Designing an antibody against a cyanobacterial DUF2605 protein

The target is a DUF2605 domain-containing protein from Cyanobacteriota, possibly one domain of a longer chain. Its binding site is almost entirely helical and mixes aromatic side chains with charges of both signs.

Target sequence: MFSSDLPEPDLLKTVLLPLLEDFQYWFGRSRSLLESEEITFLSQDQQADLLARVCQAQQEVMAAQALFNATDGQVGVETAALMPWHQLVTECWQVGMRLRTEKSRS

The binder is an antibody Fv, which starts as: VH: EVQLVQSGAEVKKPGASVKVSCKASGYTITSYDMHWVRQAPGQGLEWIGYINPRSGETTYRRKFQGRVTMTADTSTSTVYMELSSLRSEDTAVYYCARLDHILFAFDYWGQGTLVTVSS VL: DVQVTQSPSSLSASVGDRVTITCRSSQSVLNLYGFHQLSWYLHKPGKAPQLLIYEFKNRASGVPDRFSGSGSGTDFTLTISSLQPEDFATYYCQQEVRFIITFGQGTKVEIK

A model of the two together, with the target as the first chain:
């Protein structure tokens, strides 16, 4: 038991569960994009690396969801884990936005 | 050119099942989710669910849970929707539709398959 | 679940008229990145639906510029600035929240 400053369980369910569902949604969308499109403004190595990182993050979020559900919301997620996930979703979003710009011009 | 071509019209009796096919061409089906949408006479569009043809994972609208099964055959580039325990209310035109992962919208639709359920 | 309500259910108009159709969501559908996953479709009997507008305001490829989308929060609008004979159809808005799709009930645009 490391910290007595953890949020109340009901607050964790209200905030964390929707956030984990959103990460799964956006990583799922990002994976579909990276598996189906050749991203011309990325090298093949850059795209493969991004896809690998998305797949790993998706597994991490899935494990966090499973633990949260199995403990009825008593075990949260460290904020240190949330920041890398958010940064990765932002990176994928920037790729998607650039592709949308290119698709609307064509 | 992307095309989605569906199987022909079906006439069924209550209690039977129907399996509608949707053959894709012009793209790799494992790259996009395939959705099914229906329209009963005089009604609006109603979403049924989707399949990810790569993984086989499905999500169904609750109303159809337990009666609908979606499958994919990647070797023939074909997605199937099977609806069981048919009722007269299931009479509708059934569409397959591809969800574009960049636009988040249905960019290509099949031509529709009329399923008629009558005694 | 998000509910989506269109208005009007039907309208009569003449060629050349400005037509406005509204779509109201039961709650805001802004995603994490500040954008609305709302689309508009045109549907004629005997034909497949056709995408008109994605992300509430962007015209799909090949869609004439007389079609425009706008909105914010829970209220969205499809506008046809000068109705053409081929525009008599039923129009649907559509939202997605975490893979779940909801259509509005439709708006039938008929010739006066």
């Amino acid at each position: 038991m490391f910290s007595s400053d953890l949020p109340e369980p009901d607050l964790l369910k209200t905030v964390l569960l929707p956030l984990l569902e959103d990460f799964q949604y956006w990583f799922g969308r990002s994976r579909s994009l990276l598996e189906s499109e050749e991203i011309t403004f990325l090298s093949q190595d850059q795209q493969a690396d991004l896809l690998a990182r998305v797949c790993q993050a998706q597994q991490e979020v899935m494990a966090a969801q499973a633990l949260f559900n199995a403990t009825d919301g008593q075990v949260g997620v460290e904020t240190a884990a949330l920041m890398p996930w958010h940064q990765l979703v932002t990176e994928c979003w920037q790729v998607g936005m650039r592709l949308r710009t290119e698709k609307s011009r064509s | 050119e992307v095309q989605l071509v569906q199987s022909g019209a079906e006439v069924k009796k209550p209690g039977a099942s129907v399996k509608v096919s949707c053959k894709a061409s012009g793209y790799t089906i494992t790259s996009y989710d395939m959705h099914w949408v229906r329209q009963a006479p005089g009604q609006g569009l109603e979403w049924i669910g989707y399949i990810n043809p790569r993984s086989g994972e499905t999500t169904y609208r609750r109303k159809f849970q337990g009666r609908v099964t979606m499958t994919a055959d990647t070797s023939t580039s074909t997605v199937y929707m099977e609806l069981s325990s048919l009722r007269s209310e299931d009479t509708a035109v059934y569409y397959c539709a591809r969800l574009d992962h960049i636009l988040f919208a249905f960019d290509y639709w099949g031509q529709g398959t009329l399923v008629t359920v009558s005694s | 679940d998000v509910q989506v309500t269109q208005s009007p259910s039907s309208l009569s108009a003449s060629v050349g008229d400005r037509v406005t159709i509204t779509c109201r969501s039961s709650q805001s559908v802004l995603n994490l990145y500040g954008f609305h996953q709302l689309s508009w479709y045109l549907h004629k009997p005997g034909k497949a639906p056709q995408l008109l507008i994605y992300e509430f305001k962007n015209r799909a490829s090949g869609v004439p510029d007389r079609f425009s989308g706008s909105g914010s929060g829970t209220d969205f609008t499809l506008t046809i600035s000068s109705l053409q004979p081929e525009d008599f159809a039923t129009y649907y808005c559509q939202q997605e929240v975490r893979f779940i799709i909801t259509f509005g009930q439709g708006t039938k645009v008929e010739i006066k």

Numbering runs sequentially along each chain. Binder residues are labelled heavy or light, and all others belong to the target. Every structure and every shift in binding described here is computed rather than measured. Each mutant is made from the current lead, the best design up to that point.

1. Heavy tyrosine 32 goes to valine and light arginine 98 to serine. The tyrosine hydrogen-bonds to target Glu37, while the arginine forms salt bridges with Glu21 and Asp22 and hydrogen-bonds to the Pro18 backbone. Swap in this pair and the binder ends up weaker in the prediction. No reliable pose emerges, though neither short replacement seems likely to keep those polar links. The starting design stays.

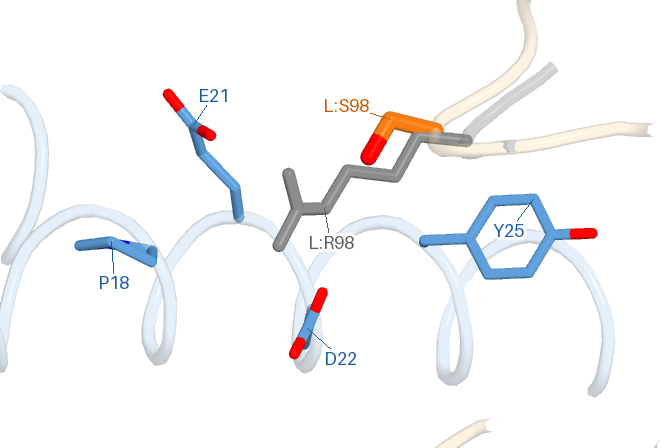
Light arginine 98 (gray) to serine (orange), with target Pro18, Glu21, Asp22 and Tyr25 in blue. Only one of the repeated predictions is pictured each time, with dashes for its possible hydrogen bonds; the description keeps to bonds found in a majority of the models.

2. Heavy arginine 54, salt-bridged to target Glu35, changes to lysine, and light leucine 32, resting against Asp22 and Trp26, to proline. With these installed, the binder is predicted to be inferior, and both are dropped. Its placement is uncertain, so contacts offer no explanation. Proline may distort the loop, or lysine may reach Glu35 less well.

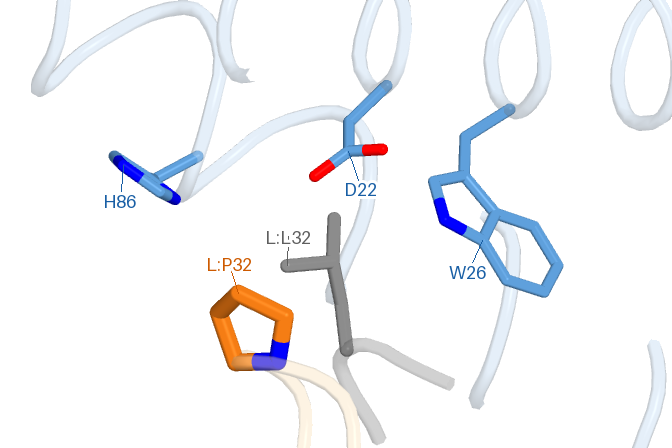
Light leucine 32 to proline, beside target Asp22, Trp26 and His86.

3. Heavy aspartate 100 pairs with target Lys103, and light phenylalanine 35 lies against Trp93, Met97 and Arg100. Aspartate to proline, phenylalanine to leucine: predicted binding holds steady, and the current lead stays. The proline has no lasting contact and the leucine only grazes Arg100, suggesting that neither original side chain is essential.

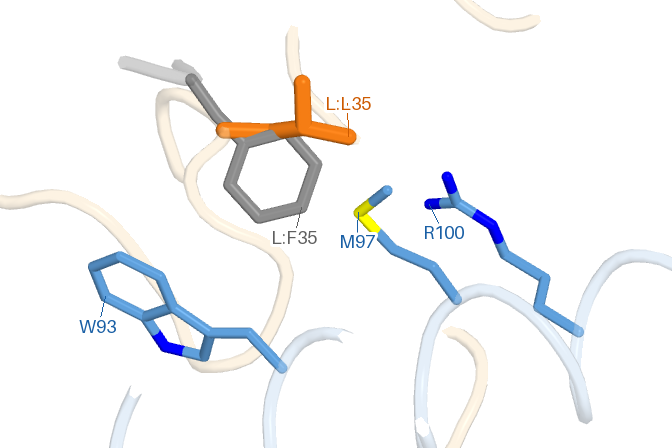
Light phenylalanine 35 to leucine, beside target Trp93, Met97 and Arg100.

4. This mutant changes heavy arginine 54 to lysine, light glutamine 37 to alanine and light arginine 98 to asparagine. The heavy arginine pairs with target Glu35 and the light one with Glu21 and Asp22, while the glutamine hydrogen-bonds to Tyr25 and touches Trp26. The trio versus the current lead: weaker, by prediction, and not kept. There is no dependable pose to inspect, and the loss cannot be pinned on one change.

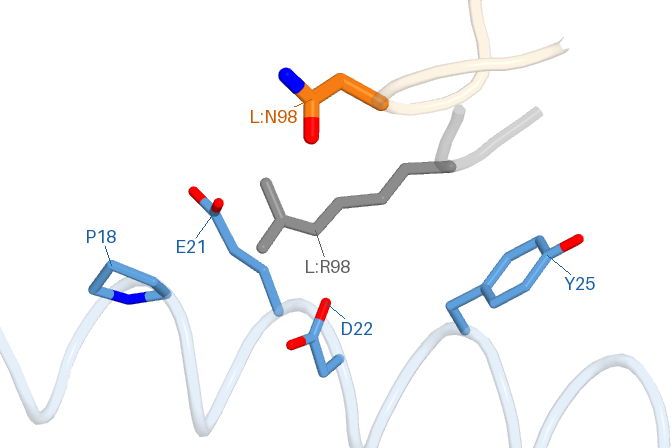
Light arginine 98 to asparagine, overlaid on the earlier pose near target Pro18, Glu21, Asp22 and Tyr25.

5. Heavy leucine 99, which brushes target Arg29, goes to isoleucine, and light phenylalanine 35, against Trp93, Met97 and Arg100, to serine. Swap these in and the binder is expected to bind much like the current lead, which stays. Neither new residue holds a contact. The pose shifts and light Tyr33 picks up target Gly96 and Met97, perhaps offsetting the lost packing.

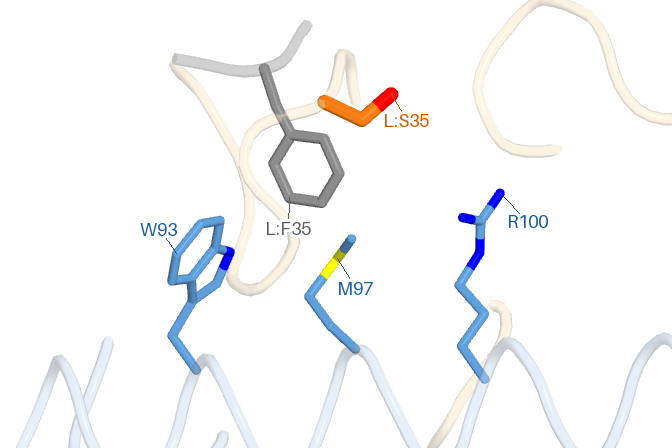
Light phenylalanine 35 to serine, with target Trp93, Met97 and Arg100.

6. Light arginine 98, the CDR-L3 partner of target Pro18, Glu21 and Asp22, changes to asparagine alone. With asparagine installed, the modelled binder proves far inferior, and the change is discarded. No trustworthy pose is found. The likely reason is that this acidic patch needs the reach and positive charge that arginine supplies in the starting design.

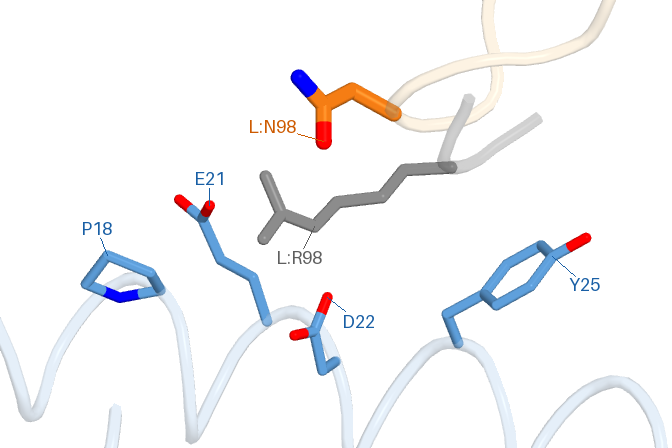
Light arginine 98 to asparagine, placed on the earlier pose beside target Pro18, Glu21, Asp22 and Tyr25.

7. The ring of light phenylalanine 35, in CDR-L1, covers target Trp93, Met97 and Arg100. Phenylalanine to tyrosine: computed binding stays level, leaving the current lead in place. Tyrosine still meets Trp93 and adds a hydrogen bond to Arg100, but light Leu32 loses target Asp22 and Trp26. Gain and loss may cancel.

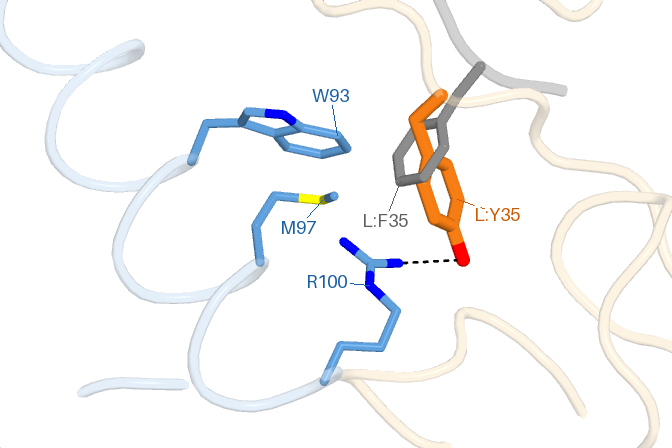
Light phenylalanine 35 to tyrosine, near target Trp93, Met97 and Arg100.

8. Heavy histidine 101 goes to asparagine, light leucine 32 to arginine and light phenylalanine 99 to histidine. The old residues touch target Leu33 and Ser36, Asp22 and Trp26, and Tyr25 and Arg29, respectively. This set versus the current lead: stronger in the prediction, so all three carry forward. In a shifted pose, light Arg32 forms a salt bridge with target Asp22, touches Leu19 and makes a backbone hydrogen bond with His86. Light His99 also hydrogen-bonds to Asp22, while heavy Asn101 only skims the surface. Better pairing with Asp22 could help, but so could the new pose, and no change can be credited alone.

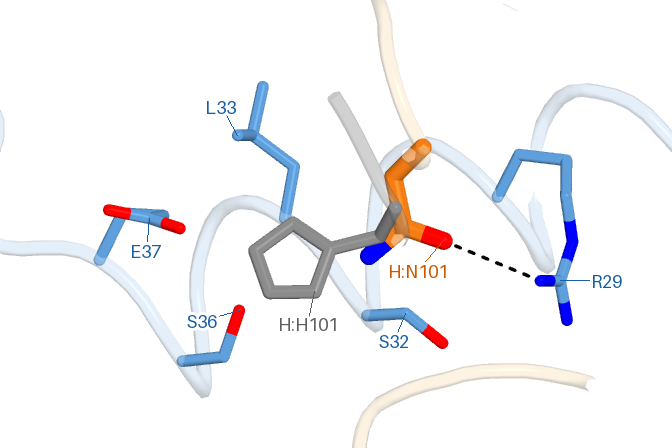
Heavy histidine 101 to asparagine, among target Arg29, Ser32, Leu33, Ser36 and Glu37.

9. Light glutamine 37, now against target Trp26 and Trp93, changes to lysine. Swap in lysine and the binder ends up far weaker by prediction, so glutamine stays. The lysine retains only Trp26, and heavy Asp100 loses its salt bridge to target Arg100. Burying a charge beside these aromatic rings is probably costly, since lysine must shed water to fit.

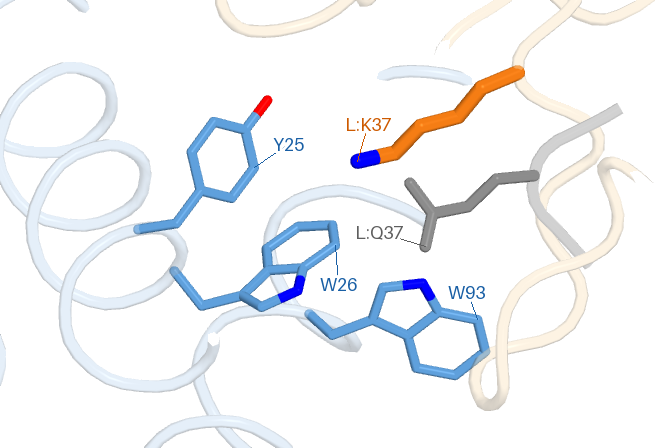
Light glutamine 37 to lysine, beside target Tyr25, Trp26 and Trp93.

10. Heavy aspartate 33, salt-bridged to target Arg29, goes to asparagine. Light arginine 32 returns to leucine and light histidine 99 to phenylalanine, replacing partners of Asp22. With these installed, the binder is predicted to be equivalent, and the current lead stands. Those polar links vanish, the pose moves, and heavy Asn101 hydrogen-bonds to target Ser36. This hints that the earlier gain does not rest solely on Asp22.

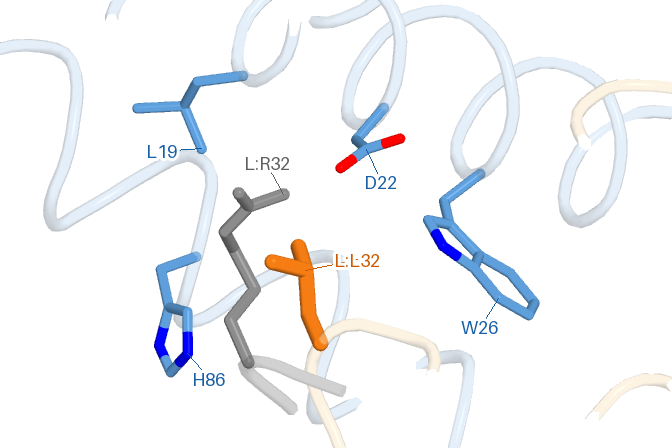
Light arginine 32 to leucine, with target Leu19, Asp22, Trp26 and His86.

11. Heavy leucine 103 leans on target Arg100, and light histidine 99 engages Asp22 and Tyr25. Leucine to aspartate, histidine to methionine: predicted binding holds steady, and neither is adopted. Methionine lies against Glu21 and Tyr25, while the aspartate hardly reaches Arg100. An opposite charge nearby apparently does not guarantee a salt bridge.

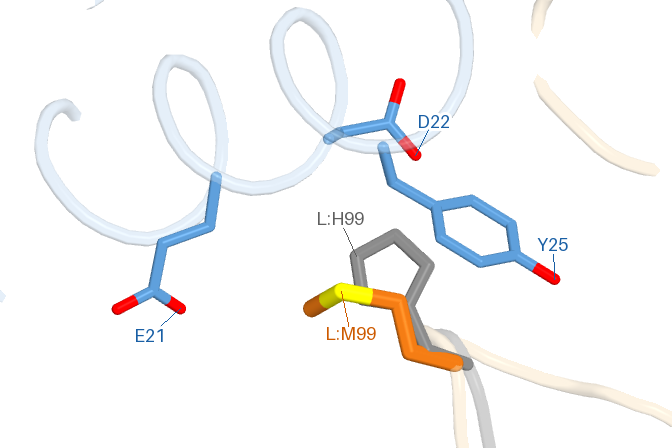
Light histidine 99 to methionine, near target Glu21, Asp22 and Tyr25.

12. Heavy phenylalanine 104, nestled against target Tyr25, Trp26 and Arg29, changes to histidine. Light arginine 32, which meets Leu19, Asp22 and His86, changes to leucine. The pair versus the current lead: equivalent as modelled, and not kept. Histidine holds only Arg29, and leucine finds no stable partner. The binder resettles, bringing heavy Tyr32 onto target Ser36 and heavy Arg54 onto target Arg31, which may compensate.

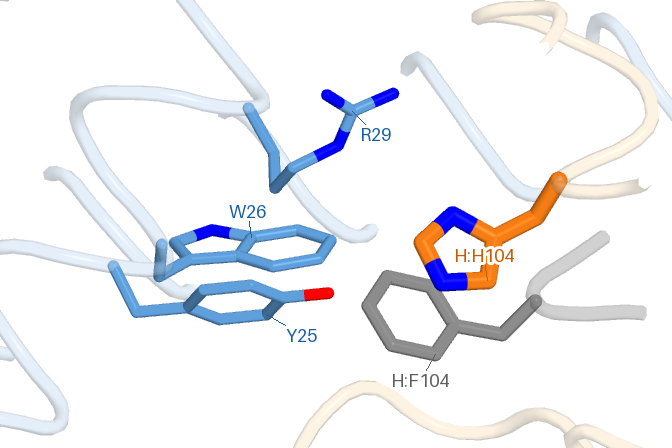
Heavy phenylalanine 104 to histidine, beside target Tyr25, Trp26 and Arg29.

13. Heavy serine 31, in glancing contact with target Ser32 and Ser36, goes to threonine. Swap it in and predicted binding ends up about where it was, so serine remains. Threonine sits more snugly on Ser36, but an extra methyl group here probably buries too little surface to matter.

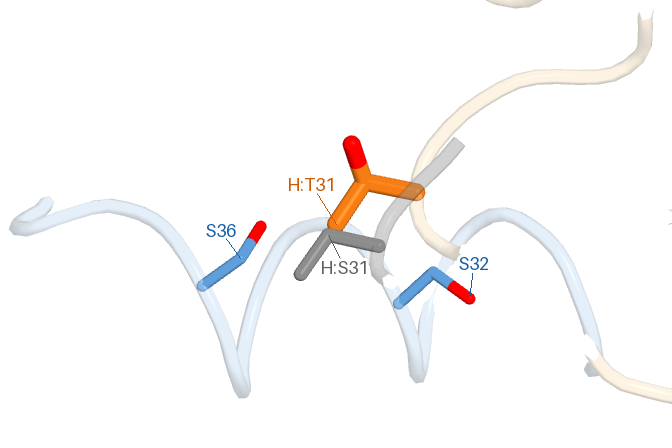
Heavy serine 31 to threonine, with target Ser32 and Ser36.

14. Light arginine 32, in contact with target Leu19, Asp22 and His86, changes to isoleucine alone. With isoleucine installed, the binder is expected to prove equivalent, and the current lead is unchanged. Isoleucine makes no persistent contact, while a shift in pose lets heavy Asn101 hydrogen-bond to the target Ser32 backbone. The arginine's salt bridge appears dispensable when the binder can readjust.

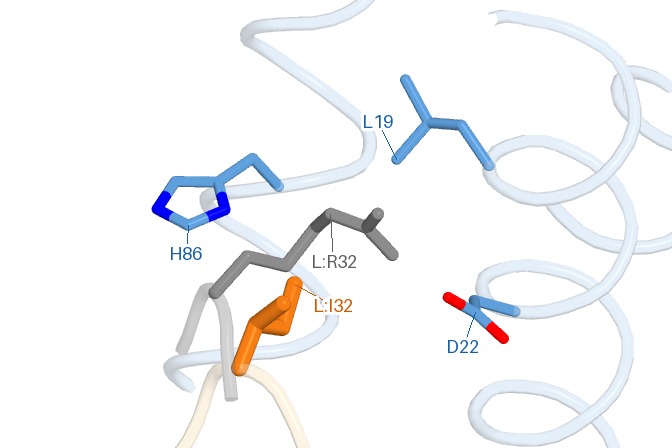
Light arginine 32 to isoleucine, near target Leu19, Asp22 and His86.

15. Heavy aspartate 100, paired with target Arg100, goes to serine, and heavy isoleucine 102, against Leu33, Gly96 and Met97, to tyrosine. Light tyrosine 33, which hydrogen-bonds to Asp22 and touches Phe23, Trp26, His86 and Val89, goes to phenylalanine. All three together: computed binding holds steady, and none carries forward. The phenylalanine keeps the packing without the hydrogen bond, and the serine merely grazes Arg29. The new tyrosine spreads over Glu37, Leu99, Arg100 and Lys103, possibly repaying the lost polar contacts.

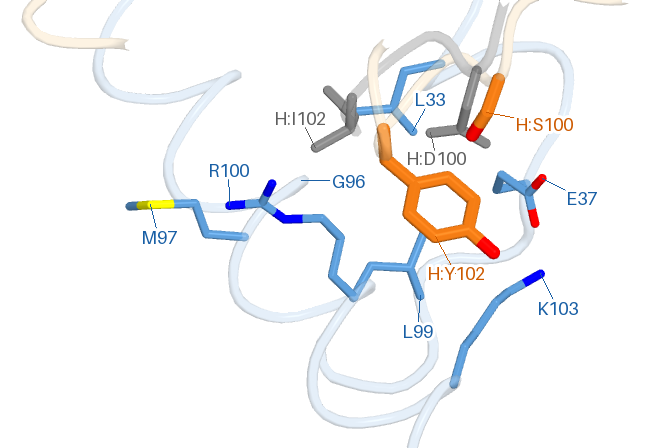
Heavy isoleucine 102 to tyrosine and heavy aspartate 100 to serine, with target Leu33, Glu37, Leu99, Arg100 and Lys103.

16. Heavy leucine 99, in CDR-H3 and only just reaching target Tyr25, changes to aspartate. Aspartate versus the current lead: stronger, by prediction, and the change is kept. It forms a salt bridge with target Arg29. A nearly idle hydrophobic side chain has become a charge partner, which likely outweighs the packing lost at light Gln37 and light His99.

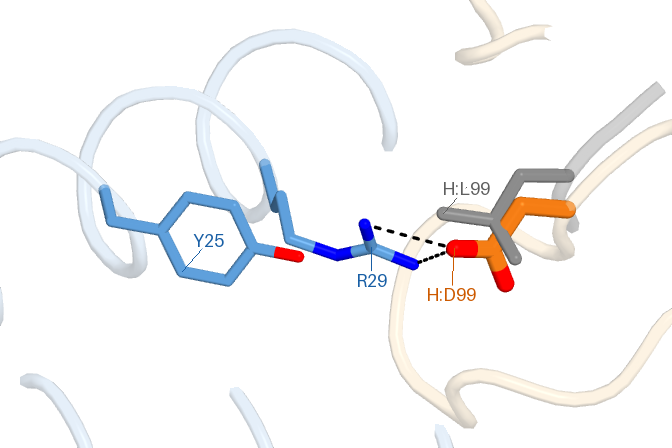
Heavy leucine 99 to aspartate, beside target Tyr25 and Arg29.

17. Light tyrosine 54, a framework residue touching target Met97, goes to phenylalanine. Swap it in and the modelled binder performs like the current lead, so tyrosine stays. The ring keeps Met97 and also meets Arg100, suggesting that the hydroxyl contributes little.

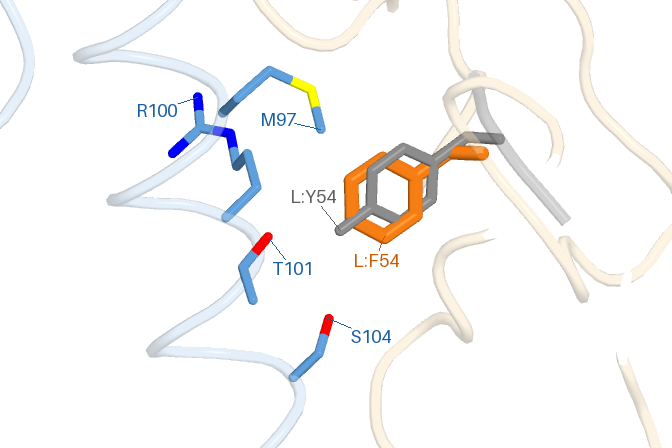
Light tyrosine 54 to phenylalanine, near target Met97, Arg100, Thr101 and Ser104.

18. Light arginine 32, engaging target Leu19, Asp22 and His86, changes to lysine, and light phenylalanine 35, against Trp93, to tyrosine. With both installed, the binder is predicted to be superior and becomes the current lead. Lysine keeps just the Asp22 salt bridge, tyrosine spans Trp93 and Arg100, and heavy Tyr50 and light His99 gain target Tyr25 and Trp26, respectively. Fuller aromatic packing may explain the gain. The same tyrosine is neutral in the starting design, and neither change is tested alone here.

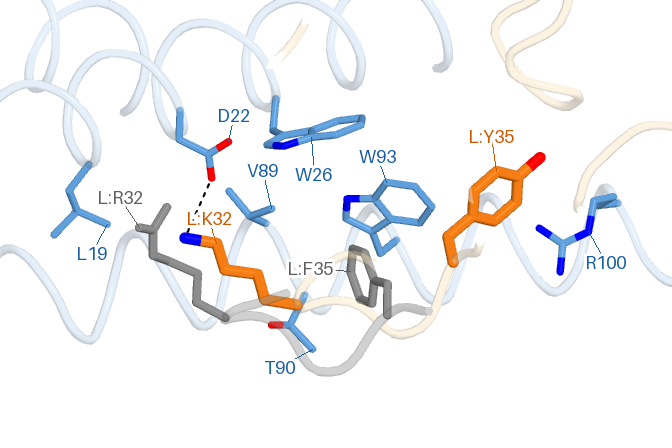
Light arginine 32 to lysine and light phenylalanine 35 to tyrosine, with target Leu19, Asp22, Trp26, Trp93 and Arg100.

The best design overall is mutant 18: VH: EVQLVQSGAEVKKPGASVKVSCKASGYTITSYDMHWVRQAPGQGLEWIGYINPRSGETTYRRKFQGRVTMTADTSTSTVYMELSSLRSEDTAVYYCARDDNILFAFDYWGQGTLVTVSS VL: DVQVTQSPSSLSASVGDRVTITCRSSQSVLNKYGYHQLSWYLHKPGKAPQLLIYEFKNRASGVPDRFSGSGSGTDFTLTISSLQPEDFATYYCQQEVRHIITFGQGTKVEIK

It differs from the start by heavy Asp99, heavy Asn101, light Lys32, light Tyr35 and light His99. It is predicted to bind far better than the starting design, with moderate confidence in the modelled interface.

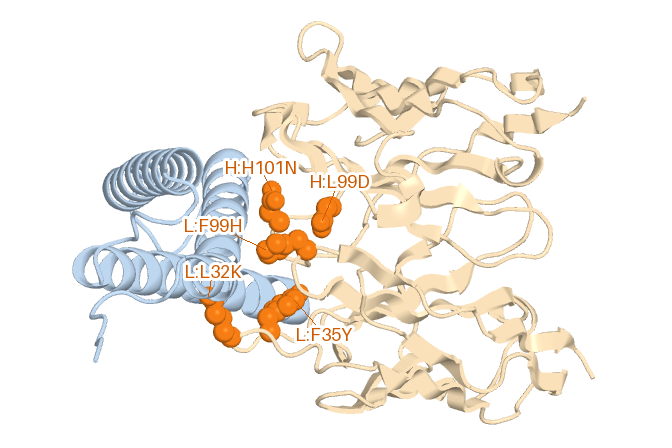
The final complex, with the target pale blue, the binder pale orange and side chains that differ from the start as orange spheres.

So what does this target want? The predictions favor a binder that covers its aromatic surface and answers the neighboring charges. Heavy Phe104 and Tyr50, with light Tyr33 and Tyr35, cover target Tyr25, Trp26 and Trp93, while heavy Ile102 lies against target Leu99 and Arg100. The clearest single gain is an acid at heavy 99, facing target Arg29. Heavy Asn101 hydrogen-bonds to target Arg29 and Ser36, and heavy Arg54 pairs with target Glu35. Around target Asp22, the favored combination is lysine at light 32 and histidine at light 99, although both positions tolerate some hydrophobic replacements.

The predictions argue against lysine at light 37, where neutral glutamine suits target Trp26. They also argue against shortening light Arg98, which matters greatly in the starting design even though it is not among the final contacts. Valine at heavy 32, lysine at heavy 54, proline at light 32 and alanine at light 37 appear only in losing combinations, so they deserve caution without individual blame. Extra packing alone, as at heavy 31 or light 54, brings no predicted gain.